Biochemist: The site on our target, damage-inducible protein DinB from Bacteroidota, poses a mixed problem. Tryptophans, histidines, a proline and a leucine offer greasy and aromatic surface, but arginines, a glutamate and exposed backbone sit right beside them. A binder must bury the first group without leaving the second unpaired. Here are the two chains.

Target: MTKQYFIELASYNIWANNIVISWLEKISEEQWNQPIVSSFGNIGATVLHIAGAEKVWLDRFEKVESPVWLPHVFKGGKEELIEIWKKASADLKTRMETFDENHLQDTLRIRRLNGEYNESAYFASFAHVFNHSTFHRGQIVTLLRQVGFTDVTSTDMLGYFRK

Starting binder: VSDDFDFSGFDFDTNDKDELLRQLQDFVRTAKRQLGKKSKRMKEIAENIEEYLSSMSAQQLKSLLQVIKENPGNPEKIVEELADKMDEFMD

In silico complex, binder last:
Amino acid sequence: MTKQYFIELASYNIWANNIVISWLEKISEEQWNQPIVSSFGNIGATVLHIAGAEKVWLDRFEKVESPVWLPHVFKGGKEELIEIWKKASADLKTRMETFDENHLQDTLRIRRLNGEYNESAYFASFAHVFNHSTFHRGQIVTLLRQVGFTDVTSTDMLGYFRK
Amino acid sequence: VSDDFDFSGFDFDTNDKDELLRQLQDFVRTAKRQLGKKSKRMKEIAENIEEYLSSMSAQQLKSLLQVIKENPGNPEKIVEELADKMDEFMD
Repeated sequence: MTKQYFIELASYNIWANNIVISWLEKISEEQWNQPIVSSFGNIGATVLHIAGAEKVWLDRFEKVESPVWLPHVFKGGKEELIEIWKKASADLKTRMETFDENHLQDTLRIRRLNGEYNESAYFASFAHVFNHSTFHRGQIVTLLRQVGFTDVTSTDMLGYFRK
Repeated sequence: VSDDFDFSGFDFDTNDKDELLRQLQDFVRTAKRQLGKKSKRMKEIAENIEEYLSSMSAQQLKSLLQVIKENPGNPEKIVEELADKMDEFMD
């Protein structure tokens, strides 16, 4: 795996996130907050989780002393959350562009709640954050249909790269 | 010590987020107090759990409550497994 590969994944992530965001901007506050039996209970909480994961992984890659977990601290509305999410996605791409390729095999240490450290290679963590966002974007598509929003299009990765 | 971890009043079948959270917070506060007397590590883990519980969804809280249900009489194991699951939720 090369740095260019992760730059392309980050570019796809921005593209796919922006498509999903275009749908989210069309739903009402009632739809955004509608209770749905799901991993996070509604569309808003699912978006908060995706944005939270992109933000916390960015903080980890930039070696921020106290990585931010958005579900713990965020108290804003849909518009503010979307702006945070867009910024995190863009900054992840910048991080891929500025990352020293010679360190892709180096380990990133993450302090766990039990006081111990998990370690993983940077390339594995980069792959994780983009795969994680893809997984949860799939959940958002399903949740959107369950609240009556059916004007969704494809976010298939291969469709993006064919251009 | 085990008498302080009485779960007979717990409702493991509730879907009410506030009740799920309250029950987990009750366990964690007891664990911080009782296990923390003997272990600085257990106190630190319980404090970390306590800090992040309110950020969990109802589905996540229900998953955490099942750890308590499945490990009666083993509060140290419960504390370890709660921390592990919460870390997974934040990845």

Structural biologist: One caution: every structure and every verdict on binding here comes from a prediction model scoring the interface, not from an experiment. Whether any of these designs really binds is unknown.

Biochemist: Start with Glu51Phe, on binder helix 2. Glu51 only grazes the target's His72. Would the Glu51Phe variant outcompete the parent sequence for the target?

Structural biologist: Yes, plausibly it would; the predicted gain is plain, and Phe51 joins the parent sequence. Phe51 now packs against His72, probably because an aromatic ring suits that neighbor better than a carboxylate does.

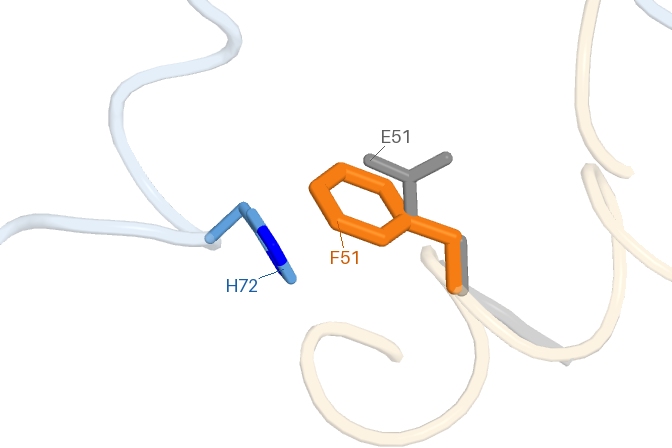
Glu51Phe beside the target's His72, with the old side chain in gray, the new one in orange and the target in blue. Each close-up shows one of several predicted models, with close polar atoms joined by dashes; the text follows the consensus of the predictions, so the two can differ.

Biochemist: Next, Asp84Glu/Met90Ile, both on helix 4. Asp84 lightly touches target Asn114, while Met90 packs on Trp69 and Leu113. Would you expect the pair to destabilise the binder–target complex?

Structural biologist: Yes, the complex is likely destabilised, and badly. The model no longer places this candidate with confidence, so there are no new contacts to read. Ile is shorter than Met and may fill the space by Trp69 less well, but the two mutations can't be separated. The parent sequence stays.

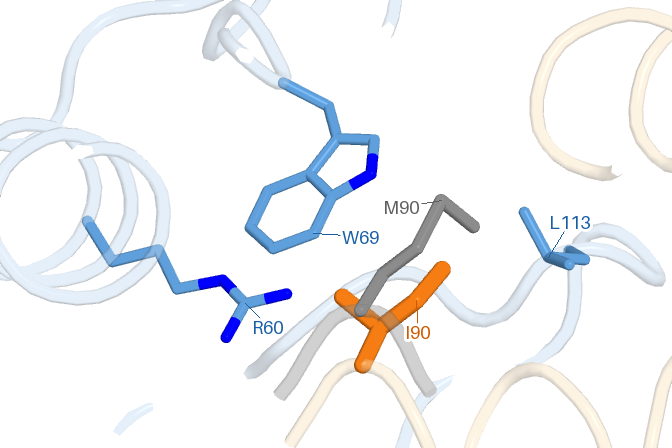
Met90Ile near the target's Arg60, Trp69 and Leu113.

Biochemist: Now Gln60Phe/Asp91Trp. Gln60, on helix 3, brushes Phe40. Asp91, in the C-terminal loop, packs on Trp57, pairs its charge with Arg60 and Arg112, and bonds through its backbone to Trp57 and His128. What is the expected affinity change?

Structural biologist: A decrease, and a large one, so neither mutation is kept. The predicted interface loses its definition. Trp91 can't supply the negative charge that faced two arginines, which may be part of the reason.

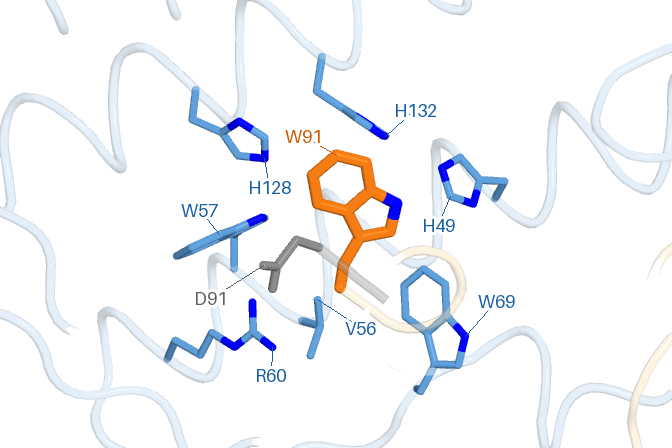
Asp91Trp among the target's Trp57, Arg60, Trp69, His128 and neighboring residues.

Biochemist: Consider Arg41Asn/Glu88Pro/Asp91Ser. Arg41, on helix 2, forms a salt bridge with the target's Glu116; Glu88, on helix 4, lightly touches Arg112; Asp91 does the work we just described. Assuming this variant were built, would it beat the parent sequence at binding the target?

Structural biologist: Probably not; it would fall far short by prediction, and the parent sequence stands. No reliable arrangement emerges. Asn41 and Ser91 are both neutral, so two charge pairings go at once, though proline within a helix could also do harm.

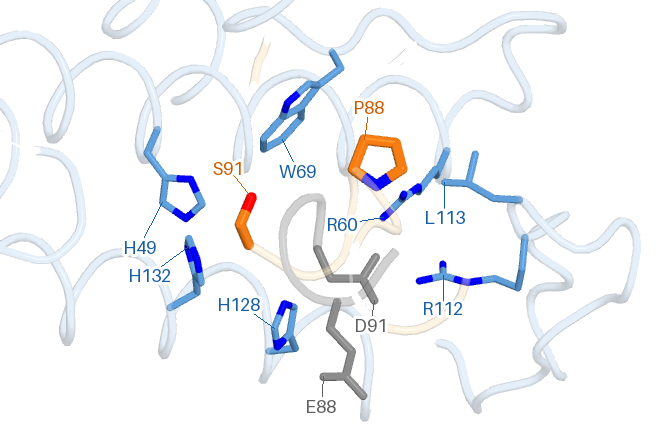
Asp91Ser and Glu88Pro laid onto the earlier design's pose, near the target's Arg60, Arg112 and Leu113.

Biochemist: Then Arg41Tyr alone, at the residue that pairs with Glu116. What does it do to binding?

Structural biologist: It weakens predicted binding severely, and Arg41 stays. The model loses confidence in the whole pose. With a single mutation, the loss belongs to this position: tyrosine is neutral, so it probably can't replace arginine's charge opposite Glu116.

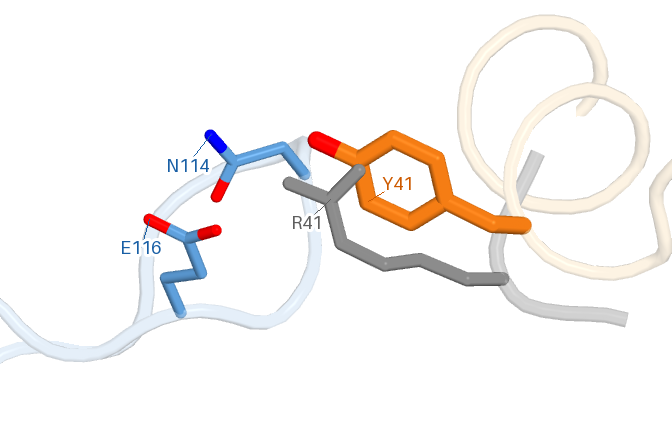
Arg41Tyr near the target's Asn114 and Glu116.

Biochemist: Lys38Tyr/Ile45Thr/Phe89Met spans three places. Lys38, on helix 1, has no lasting contact with the target; Ile45, on helix 2, packs on Asn114; Phe89, on helix 4, grazes His49 and Trp69. Would this variant outcompete the parent sequence?

Structural biologist: No, plausibly it would lose by a wide margin, and all three mutations are dropped. The predicted complex is too uncertain to interpret. Nothing in the old contacts says which change is responsible.

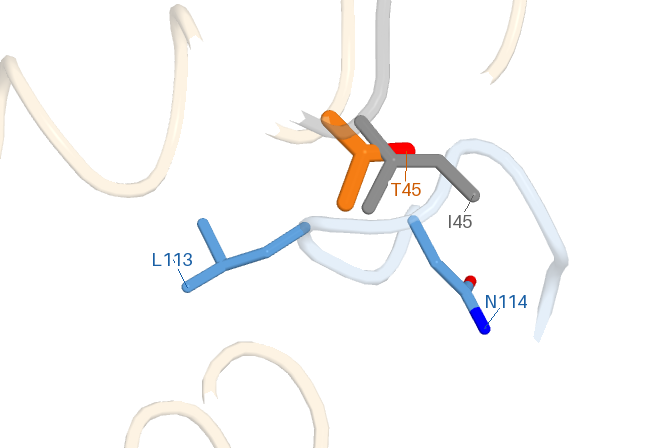
Ile45Thr near the target's Leu113 and Asn114.

Biochemist: Asn48Ala/Asp84Glu/Glu88Lys, then. Asn48, on helix 2, packs on Leu113 and its side chain hydrogen-bonds to that residue's backbone. Asp84 and Glu88 make only light contacts, with Asn114 and Arg112. Would you expect this to destabilise the complex?

Structural biologist: Yes, the complex is likely destabilised, by a large amount, and the parent sequence is unchanged. The candidate has no dependable predicted pose. Alanine can't make Asn48's side-chain hydrogen bond, a likely contributor, but the other two mutations cloud the case.

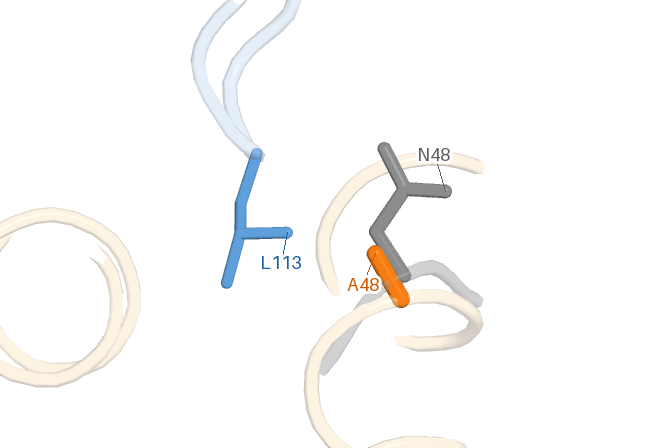
Asn48Ala beside the target's Leu113.

Biochemist: What is the expected affinity change for Tyr52Lys/Asp87Glu? Tyr52, on helix 2, packs on Trp69, His72 and Leu113. Asp87, on helix 4, has a salt bridge and a backbone hydrogen bond to Arg112, and its side chain bonds to the backbone of Leu113.

Structural biologist: A decrease, again large, so both originals remain. The model can't settle on a binding mode. Lysine brings charge where an aromatic ring sat among nonpolar neighbors, which may hurt. Glu87 keeps its charge but is longer, and its share of the loss is unknown.

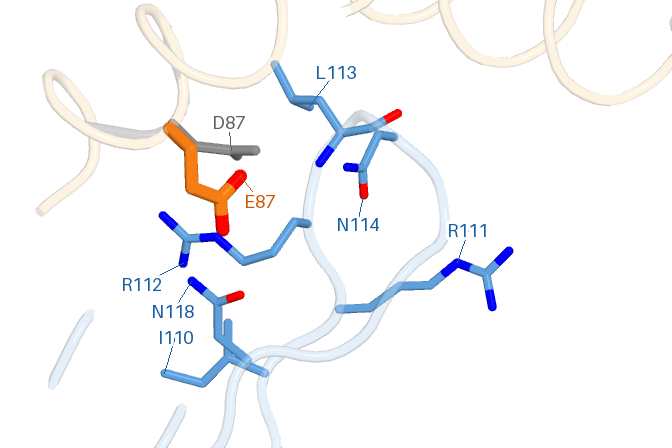
Asp87Glu laid onto the earlier design's pose, near the target's Arg112, Leu113 and Asn114.

Biochemist: Back to helix 2 with Arg41Lys/Ile45Thr: the salt bridge to Glu116 and the packing on Asn114. Assuming it were built, would it beat the parent sequence?

Structural biologist: Most likely, yes, and by a large predicted margin; both mutations are carried forward. Lys41 keeps the salt bridge with Glu116 and also packs on Asn114, where Thr45 still packs too. The binder's Glu80 gains a hydrogen bond to Asn114. Retained positive charge fits the result, but the pair shares the credit.

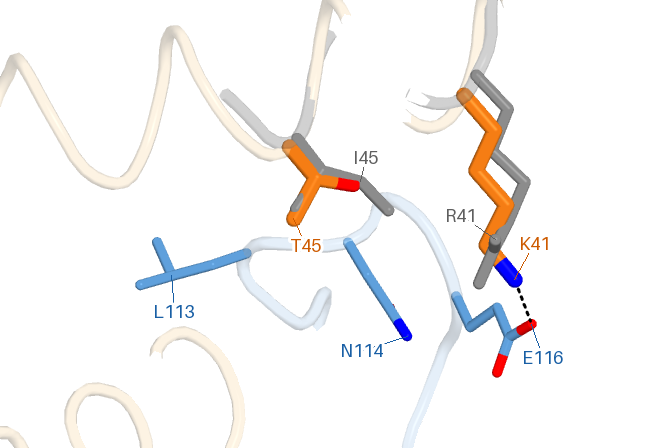
Arg41Lys and Ile45Thr near the target's Leu113, Asn114 and Glu116.

Biochemist: From that new parent sequence, what does Thr45Trp/Asp84Thr/Asp91Val do to binding? Thr45 packs on Asn114, Asp84 now has a salt bridge with Arg112, and Asp91 has one with Arg60 besides its packing on Trp57 and its backbone bonds.

Structural biologist: It weakens predicted binding drastically, so none of it is kept. The interface can no longer be modelled with confidence. Thr84 and Val91 remove two negative charges that faced arginines, a plausible cause, though bulky Trp45 may matter as well.

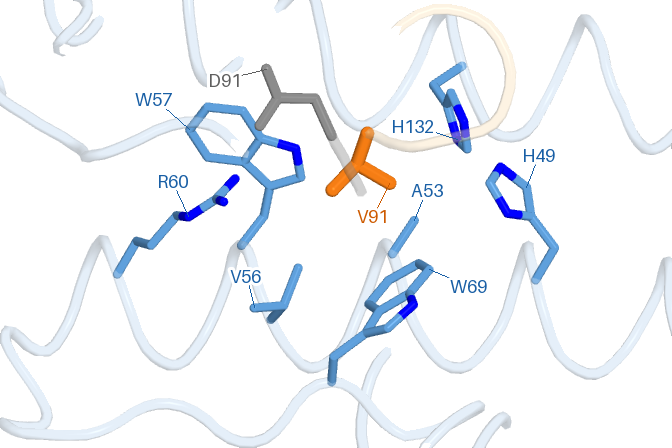
Asp91Val near the target's Trp57, Arg60, Trp69 and neighboring residues.

Biochemist: Tyr52Trp/Ser57Thr is gentler on paper. Tyr52 packs on Trp69, His72 and Leu113; Ser57, in a loop, packs on Phe40 and its side chain bonds to the backbone of Ser39. Would this variant outcompete the parent sequence?

Structural biologist: No, plausibly it would lose, and heavily; Tyr52 and Ser57 stay. The predicted pose falls apart. Both replacements are larger than the originals and may not fit, but the contacts can't say which one matters.

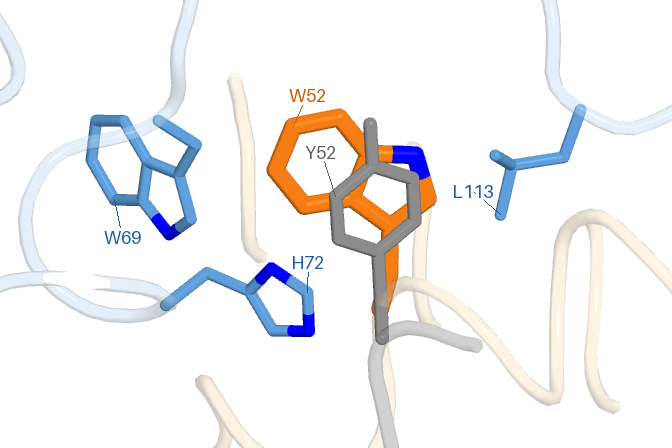
Tyr52Trp near the target's Trp69, His72 and Leu113.

Biochemist: Try Lys38Tyr/Gln59Met/Asp91Asn. Lys38 still has no lasting contact, Gln59 on helix 3 skims Ser38 and Ser39, and Asp91 is as before. Would you expect it to destabilise the complex?

Structural biologist: No, the complex is likely stabilised, a plain gain, and all three mutations join the parent sequence. Met59 now packs on Ser38 and Ser39. Asn91 keeps the backbone bonds to Trp57 and His128 and swaps the salt bridge with Arg60 for a hydrogen bond, so a polar side chain seems able to serve there. Tyr38 still touches nothing steadily, and the credit can't be divided.

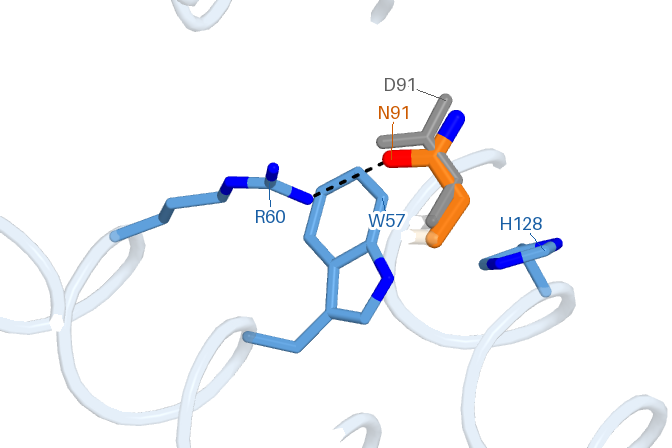
Asp91Asn near the target's Trp57, Arg60 and His128.

Biochemist: Ser55Glu/Asn91Trp next. Ser55, on helix 2, packs on Pro71 and His72; Asn91 holds Arg60, Trp57 and His128. What is the expected affinity change?

Structural biologist: A decrease, a large one, and the parent sequence holds. No trustworthy pose is predicted. Trp91 can't replace asparagine's hydrogen bond to Arg60 in kind, and Glu55 is bigger and charged; either could be to blame.

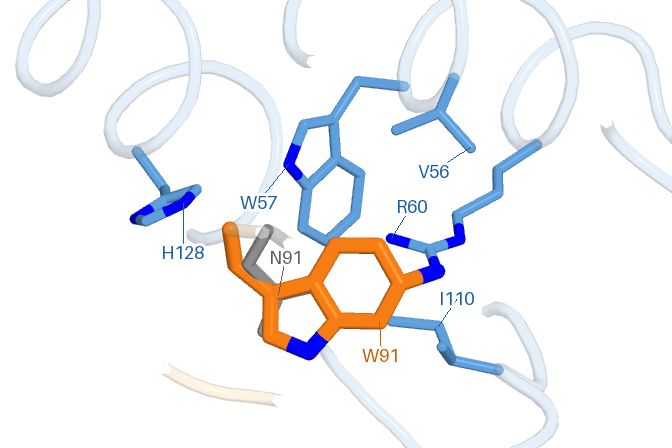
Asn91Trp near the target's Trp57, Arg60, His128 and neighboring residues.

Biochemist: Glu44Phe, alone. Glu44 is on helix 2 and only skims Leu113. Assuming it were built, would it beat the parent sequence?

Structural biologist: Probably not; it would fall far short by prediction, and Glu44 stays. The model finds no convincing placement. So slight a contact doesn't explain so large a loss.

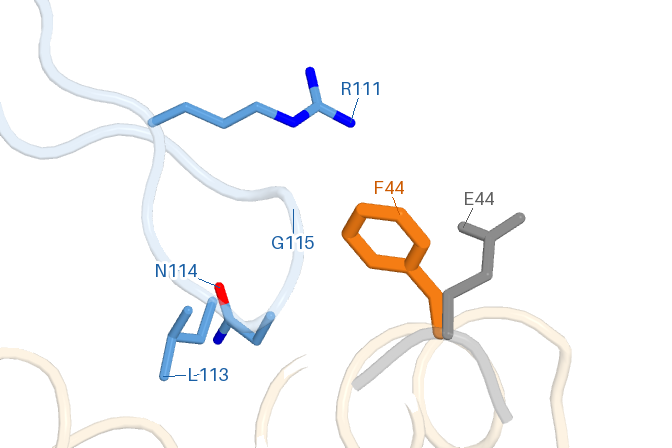
Glu44Phe laid onto the earlier design's pose, near the target's Arg111, Leu113, Asn114 and Gly115.

Biochemist: What does Tyr52Gln/Ser55Asp do, given Tyr52's packing on Trp69, His72 and Leu113, and Ser55's on Pro71 and His72?

Structural biologist: It weakens predicted binding greatly, and both residues are retained. The pose is lost. Glutamine has no aromatic ring to offer Trp69 and His72, a likely factor, though Asp55 may add to the damage.

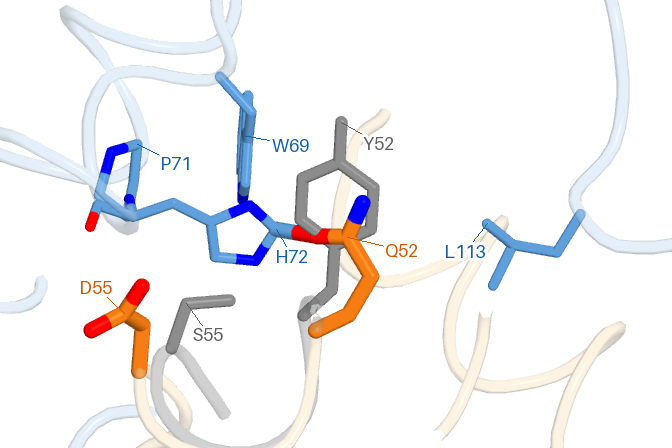
Tyr52Gln and Ser55Asp near the target's Trp69, Pro71, His72 and Leu113.

Biochemist: And Thr45Ile/Met86Gln? Thr45 packs on Asn114, and Met86, on helix 4, brushes Leu113. Would it outcompete the parent sequence?

Structural biologist: No, plausibly it would lose by a wide margin; neither mutation is kept. Confidence in the complex disappears. Gln86 puts a polar group near Leu113, which may hurt. Ile45 was present in earlier parent sequences, so it isn't clearly the culprit.

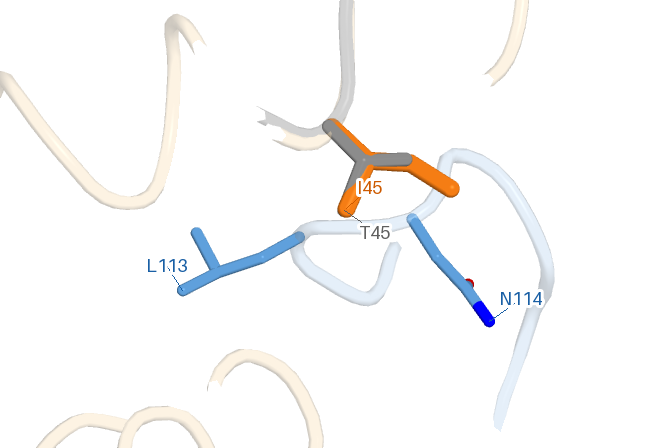
Thr45Ile laid onto the earlier design's pose, near the target's Leu113 and Asn114.

Biochemist: Where does that leave us?

Structural biologist: With the candidate carrying Lys38Tyr, Arg41Lys, Ile45Thr, Glu51Phe, Gln59Met and Asp91Asn, predicted to bind far better than the start.

Final binder: VSDDFDFSGFDFDTNDKDELLRQLQDFVRTAKRQLGKYSKKMKETAENIEFYLSSMSAMQLKSLLQVIKENPGNPEKIVEELADKMDEFMN

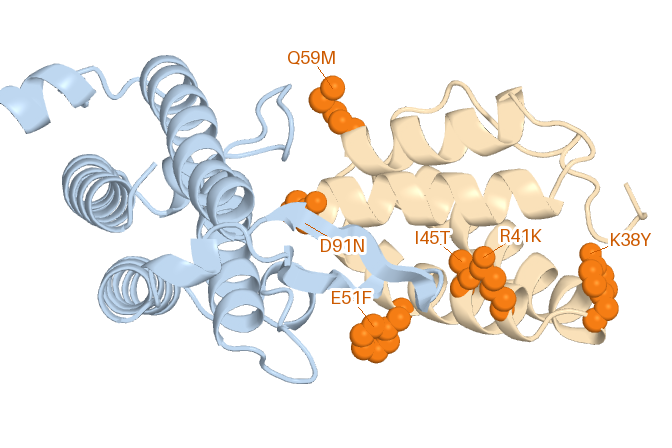
The whole final complex, with the target pale blue, the binder pale orange and the side chains that differ from the start as orange spheres.

Biochemist: So what does this target want from a binder?

Structural biologist: The predictions favor a positive charge at 41, facing Glu116: lysine serves, while tyrosine alone fails. They favor an aromatic ring at 51 against His72. At 52, tyrosine is the safe choice among Trp69, His72 and Leu113; lysine, glutamine and tryptophan all appear in losing candidates, though never alone.

Biochemist: And the polar side?

Structural biologist: Keep Asp84 and Asp87 facing Arg112, and Asn48 on the backbone of Leu113. At 91, aspartate or asparagine can hold Arg60, whereas tryptophan, serine and valine came only with losses, always in company. Small Ser55 and Ser57, and Met90 by Trp69, are also best left alone, with the same doubt. Met59 and Thr45 look favorable, but only as parts of winning combinations. Avoid phenylalanine at 44, even though the contacts don't tell us why.